User: Which surface of the DUF86 domain-containing protein from the Microgenomates group does this minibinder cover?

Target sequence: MLDRGMIDKRITKIQQELRYLEDFQDFTFDDVAKDYKTHHVVERIIEVVVGYAIDINQHLIVEQGKGNLPFDFKESFLLLEGLGIYPKEFAEKISKSVGLRNILVHGYTKLDEKKFYSSIKDCYRDYTQYCRYIIDYLKKTS

Starting binder: SESEEIALQLARAFERGEFIEDMLPFYPIDVLEEFIEAFERHGLTEEAEAARRALARARREAAQ

Reply: It covers a helical patch of the target, including Gly99, Leu100, Asn102, Ile103 and His106, and the following loop through Asp112. Lys74, Lys115 and Phe116 lie nearby. The binder's second helix and the loop after it sit across this patch, while its first helix meets the target's loop. All mutations are in the binder, and residues numbered above 64 belong to the target. Every structure and verdict on binding here comes from modelling, with nothing measured.

User: The starting design is the current lead. What do E2K and L10V, both in the first helix, do to it?

Reply: The pair is predicted to be harmful, and the mutant has no reliable placement on the target. Glu2 in the lead hydrogen-bonds to target Thr109 and rests against Lys110, so a lysine could bring like charges together. Leu10 has no steady target contact, but valine suits helices less well. Either mutation could be responsible.

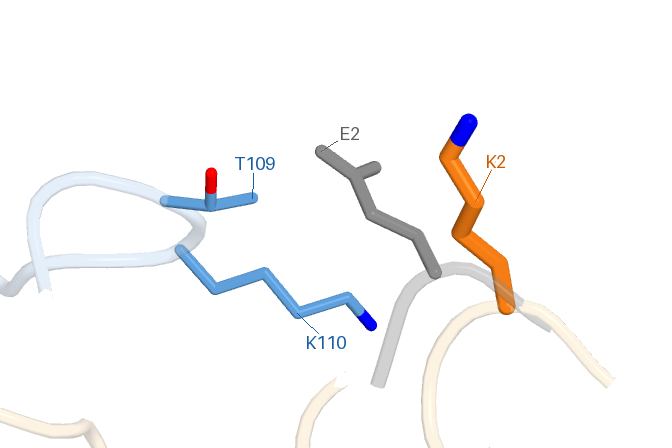
E2K is shown near target Thr109 and Lys110, with the old side chain gray, the new one orange and target residues blue. In every panel, a dashed line is a polar contact in that particular model; the discussion ignores those that don't recur across predictions.

User: What about I6D with M23D?

Reply: Together they are predicted to be strongly deleterious. In the lead, Ile6 lies against target Thr109 and Lys110, and Met23, in the second helix, against Asn102, Ile103 and His106. The mutant's binding mode is uncertain. Aspartate is short and costly to pull out of water, so it probably replaces these greasy side chains poorly.

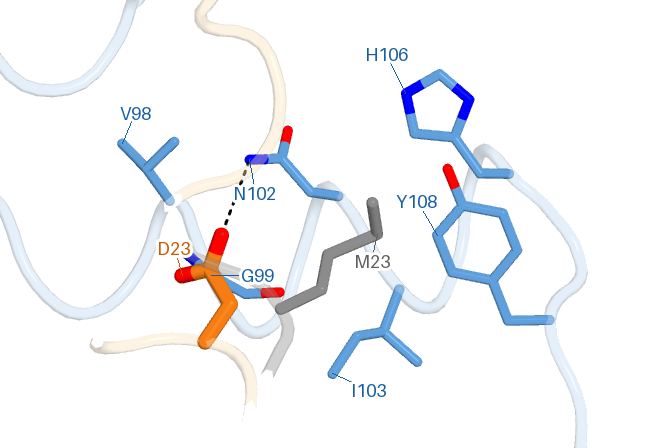
M23D is shown with target Gly99, Asn102, Ile103 and His106.

User: And I6M with E61V?

Reply: This mutant is computed to be unfavorable, with no dependable docked structure. Methionine stays hydrophobic but changes the shape that meets target Thr109 and Lys110. Glu61, in the fourth helix, only grazes target Lys115, though valine removes any attraction between their charges. The two effects cannot be separated.

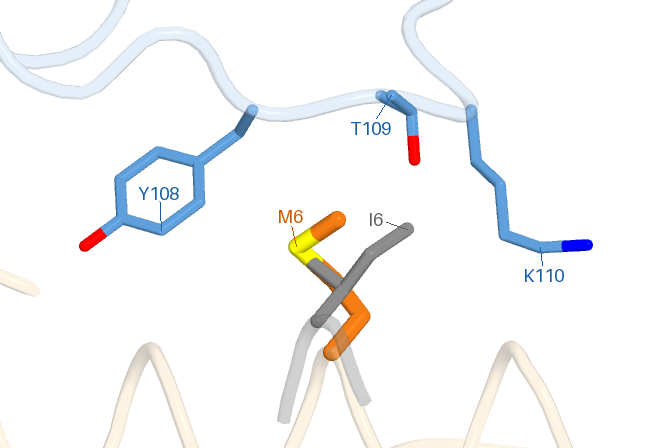
I6M is shown beside target Tyr108, Thr109 and Lys110.

User: How do P25Q and Y27D fare?

Reply: They are predicted to be very harmful, leaving the complex poorly defined. Pro25 ordinarily makes a backbone hydrogen bond to target Lys115, while Tyr27, in the loop after the second helix, covers Ile103, Lys110 and Leu111. Putting a charge where that ring meets hydrophobic side chains is a plausible cause, although losing proline's rigidity could contribute.

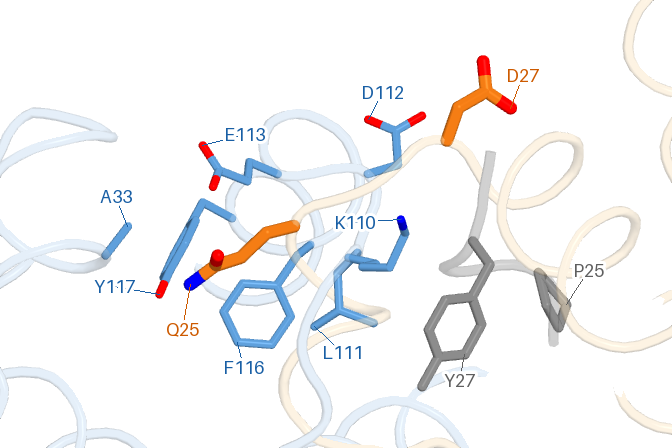
Y27D and P25Q, laid onto the earlier design's pose, are shown with target Lys110, Leu111 and Asp112.

User: What happens with F19R and F26L?

Reply: The combination is predicted to be beneficial and becomes the current lead. Phe19, in the loop before the second helix, only brushes target Asn102, whereas Arg19 forms a salt bridge with Asp72. Leu26 keeps Phe26's contacts with target Leu100 and Ile103 and its backbone hydrogen bond to Asp112, trading Gly99, Phe116 and Ser119 for Lys115.

Elsewhere, binder Gln9 gains a backbone hydrogen bond to target Tyr108, Met23 reaches Gly99, and Tyr27 leaves Ile103. The new charge pairing looks useful, but this mutant cannot divide the credit.

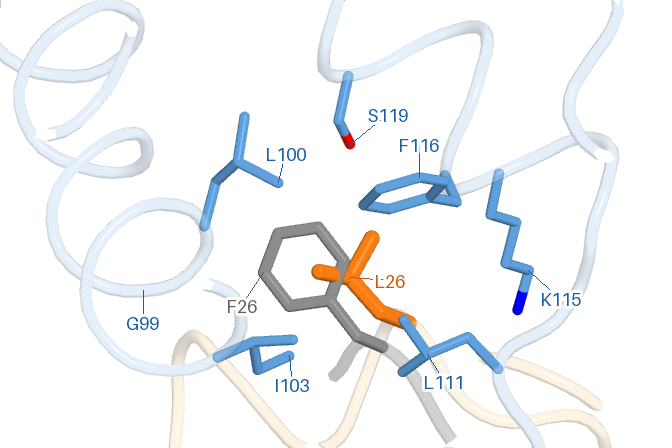
F26L is shown among target Leu100, Ile103, Lys115 and Phe116.

User: With those carried forward, what does P28H do?

Reply: It is computed to be unfavorable. Both residues lean on target Asp112, so the contacts do not explain the result. Proline may help by stiffening this binder loop.

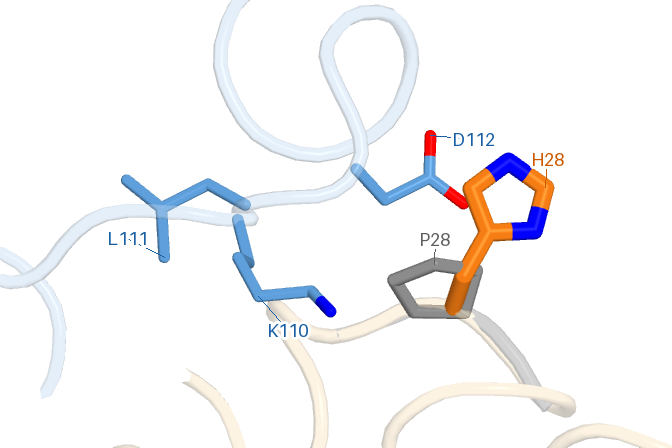
P28H is shown near target Lys110, Leu111 and Asp112.

User: How about R16L with E61R?

Reply: A strongly deleterious effect is predicted, and no trustworthy pose emerges. Arg16, in the first helix, hardly meets target His106, and Glu61 hardly meets Lys115, so lost contacts explain little. Arg61 might be repelled by that lysine, or the mutations might disturb the binder's own fold.

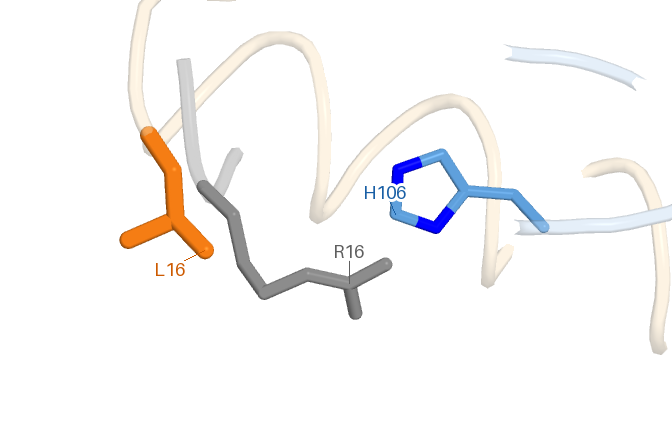
R16L is shown next to target His106.

User: What comes of L10Y and R19Y?

Reply: These are predicted to be very harmful. In the current lead, Leu10 touches target Tyr108 and Arg19 pairs with Asp72. Tyrosine adds bulk at the first site and removes the positive charge at the second. Either could matter, and the mutant's placement is too uncertain to tell.

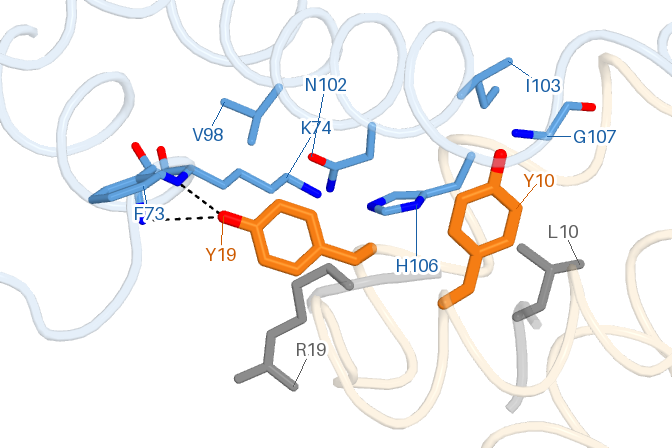
R19Y and L10Y are shown with target Lys74, Asn102, Ile103 and His106.

User: And Q9K alone, in the first helix?

Reply: That is predicted to be highly beneficial, making this mutant the current lead. Gln9 lies against target Tyr108 and has a backbone hydrogen bond to it. Lys9 keeps the Tyr108 contact, adds His106, and hydrogen-bonds to the His106 backbone instead. Binder Ile6 also moves from target Thr109 to Tyr108.

Lysine probably fits because its long hydrocarbon stem can lie along rings while its amino group reaches a backbone carbonyl at the end of the target's helix.

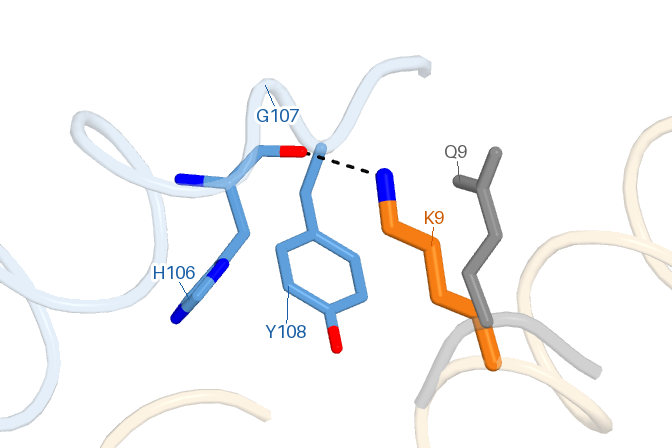
Q9K is shown with target His106, Gly107 and Tyr108.

User: What is the effect of I6V with L26K?

Reply: It is computed to be highly unfavorable, with no settled binding mode. Valine shortens the side chain that meets target Tyr108 and Lys110. Lysine brings a charge to where Leu26 nestles against Leu100 and Ile103, close to the positive Lys115. That seems the harsher change, but neither is isolated.

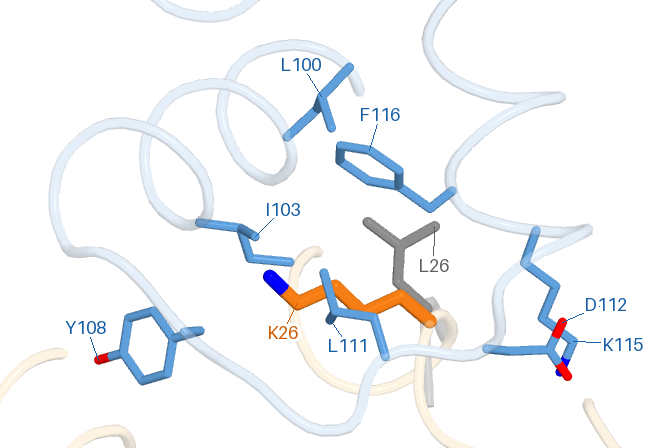
L26K, laid onto the earlier design's pose, is shown with target Leu100, Ile103 and Lys115.

User: What does R19Y do by itself?

Reply: On its own it is predicted to be strongly deleterious. Tyr19 still touches target Asp72 and Lys74, but a hydrogen bond replaces the salt bridge to Asp72. The first helix loses the hydrogen bonds from Ser3 to target Lys110 and from Lys9 to His106, along with Ile6's contact with Tyr108.

New contacts from binder Ala13 to His106, Met23 to Leu100 and Tyr27 to Ile103 do not compensate. The salt bridge apparently outweighs arginine's closeness to the like-charged Lys74, and may help position the whole binder.

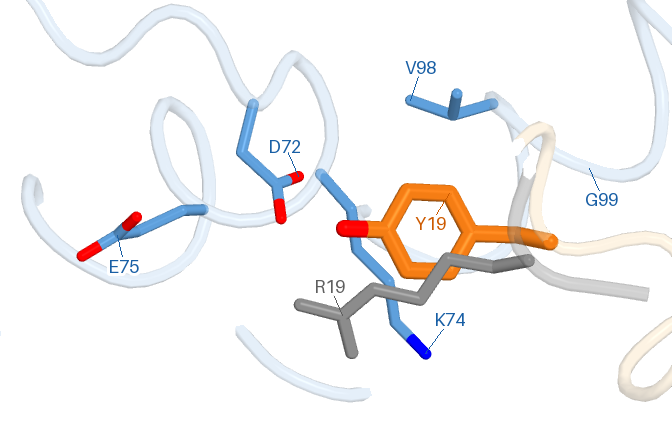
R19Y is shown with target Asp72, Lys74 and Glu75.

User: How does L10M with Y27K compare?

Reply: The mutant is computed to be far less favorable than the current lead, and its docking is unresolved. Methionine is a fairly conservative substitute beside target Tyr108. Lysine removes the ring that rests on Lys110 and Leu111 and hydrogen-bonds to the Thr109 backbone. It may also repel Lys110, making it the likelier cause.

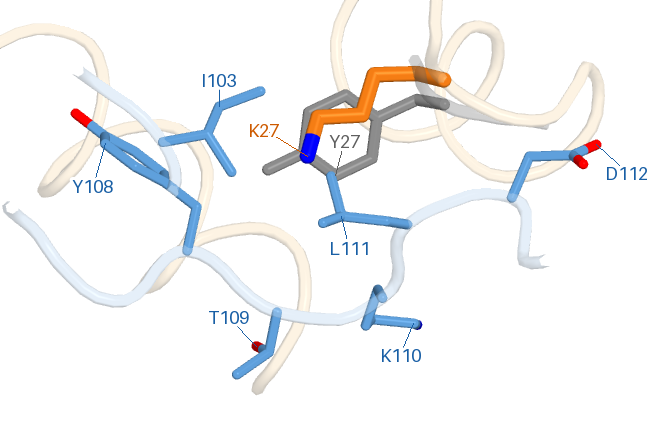
Y27K, laid onto the earlier design's pose, is shown with target Thr109, Lys110 and Leu111.

User: And Y27A?

Reply: Alanine here is predicted to be very harmful, again without a reliable complex. This single mutation adds no charge, so losing the tyrosine side chain is enough. It does not distinguish the ring's cover of target Lys110 and Leu111 from the hydrogen bond to Thr109.

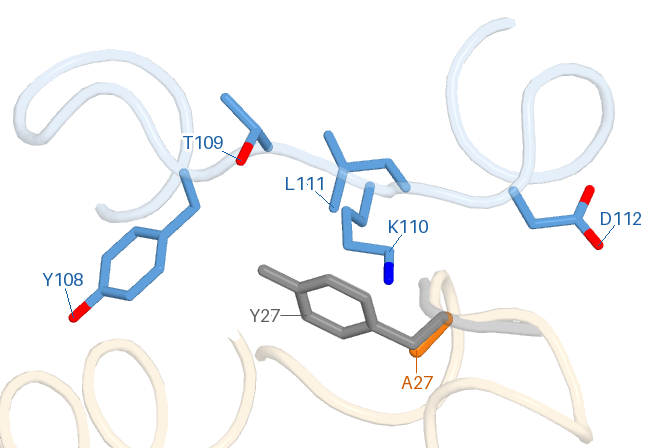
Y27A, laid onto the earlier design's pose, is shown with target Thr109, Lys110 and Leu111.

User: What about L26S and P28L?

Reply: Jointly they are predicted to be strongly deleterious, and the binder's position becomes doubtful. Serine is probably too small and polar to replace Leu26 against target Leu100 and Ile103. The other mutation removes the proline beside Asp112, as the unfavorable P28H does, so both may contribute.

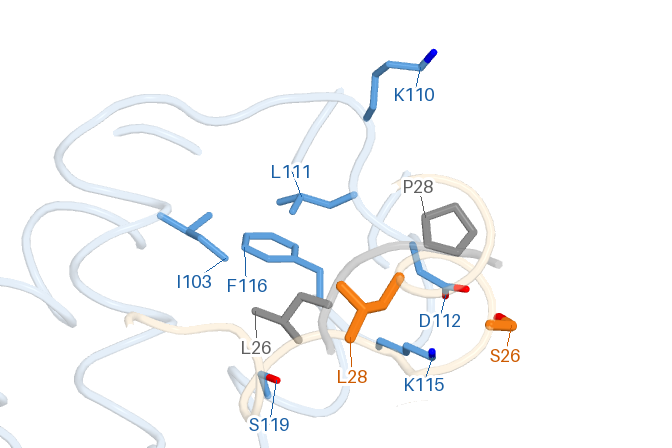
L26S and P28L, laid onto the earlier design's pose, are shown with target Ile103, Asp112 and Lys115.

User: How do K9S and E18R turn out?

Reply: They are computed to be highly unfavorable, with no convincing pose. Serine likely lacks the reach for Lys9's contacts with target His106 and Tyr108. Glu18, in the loop after the first helix, only skims Asn102 and His106 in this lead, but reversing its charge could also matter.

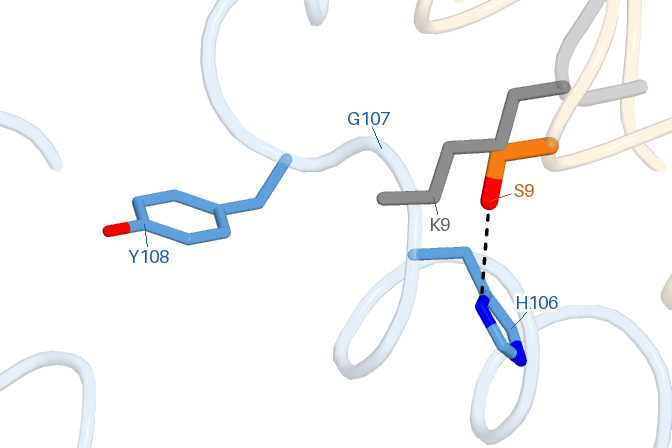
K9S is shown with target His106, Gly107 and Tyr108.

User: What does M23S do?

Reply: It is predicted to be very harmful. Met23 spans target Gly99, Asn102, Ile103 and Tyr108, while serine retains only Gly99 and Ile103. The binder shifts: Ile6 meets target Gly107, Leu10 meets Ile103 and Ala13 meets Asn102. Meanwhile Ile6 and Lys9 leave Tyr108, and Lys9 loses its hydrogen bond to His106. Methionine's bulk seems to set how the first helix sits.

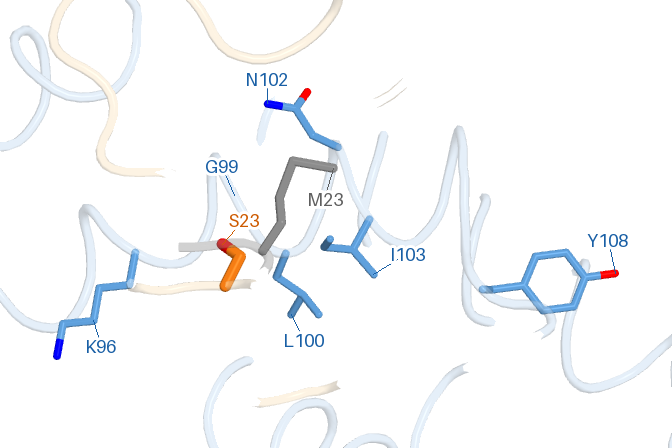
M23S is shown with target Gly99, Asn102, Ile103 and Tyr108.

User: And P25D with Y27F?

Reply: This pair is predicted to be helpful and gives the new current lead. Phe27 gives up tyrosine's hydrogen bond to the target's Thr109 backbone, keeps Lys110 and Leu111, and adds Ile103 and Tyr108. That suggests the ring matters more than the hydroxyl. Asp25, like Pro25 in the preceding lead, only grazes target Lys115, though its charge may suit that neighbor.

Binder Glu61 also gains a salt bridge with Lys115, while Arg19's charge moves away from target Lys74 and Asp22 loses its close packing there. Neither mutation can take sole credit.

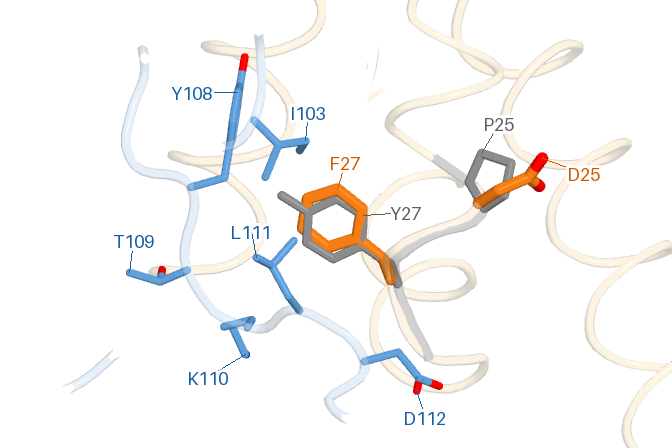
Y27F and P25D are shown with target Ile103, Tyr108, Lys110 and Leu111.

User: What if L26F restores the original residue?

Reply: The reversal is computed to be unfavorable. Phenylalanine keeps target Leu100, Ile103 and the Asp112 backbone bond, and exchanges Lys115 for Gly99, Phe116 and Ser119. Binder Met23 gains His106 and Asp22 settles against Lys74, but Arg19 also nears that like charge. Lys9 loses its hold on His106, and Ile6 leaves Tyr108. The larger ring seems to reach more of the target at the first helix's expense.

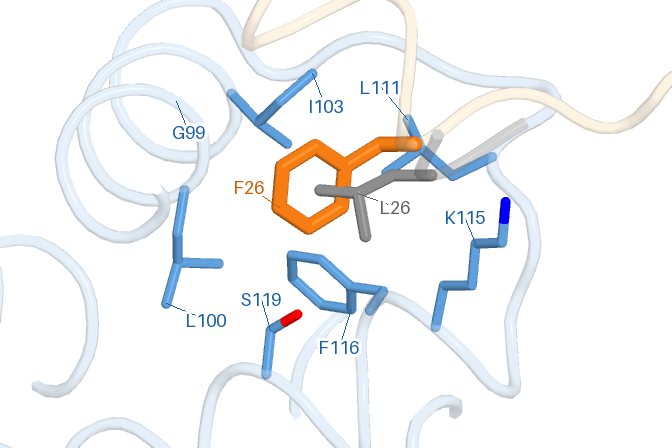
L26F is shown among target Gly99, Leu100, Ile103, Phe116 and Ser119.

User: Which design is best overall?

Reply: The one carrying Q9K, F19R, P25D, F26L and Y27F. It is predicted to bind far better than the start, with a confidently modelled interface.

Final binder: SESEEIALKLARAFERGERIEDMLDLFPIDVLEEFIEAFERHGLTEEAEAARRALARARREAAQ

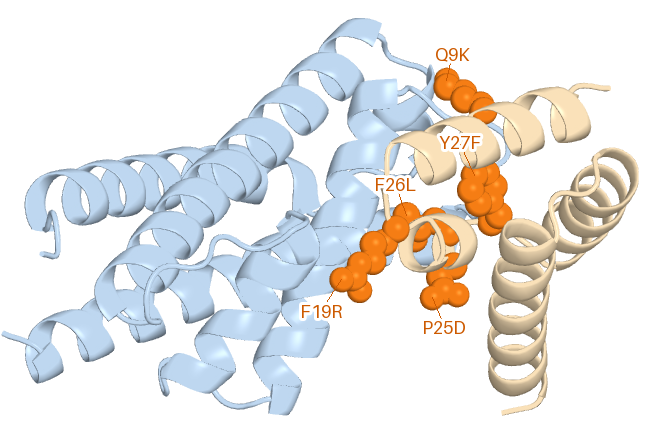
The whole final complex is shown with the target pale blue, the binder pale orange and side chains that differ from the start as orange spheres.

User: So what does this target want from a binder?

Reply: The predictions favor a hydrophobic center over target Leu100, Ile103, Tyr108 and Leu111, supplied by methionine at binder position 23, leucine in preference to phenylalanine at 26, and an aromatic ring at 27. Proline is preferred at 28. Ile6 and Leu10 add cover at Tyr108, though they are only varied alongside other positions.

Around that center, the predictions favor lysine at 9, reaching the target's His106 backbone, and arginine at 19, pairing with Asp72. In the best model, binder Asp22, Glu34 and Glu61 form salt bridges with target Lys74, Lys110 and Lys115, respectively.

They argue against small or charged side chains at 23, 26 and 27, against losing the positive charge at 19, and against extra local contact that pulls the first helix away from target His106 and Tyr108.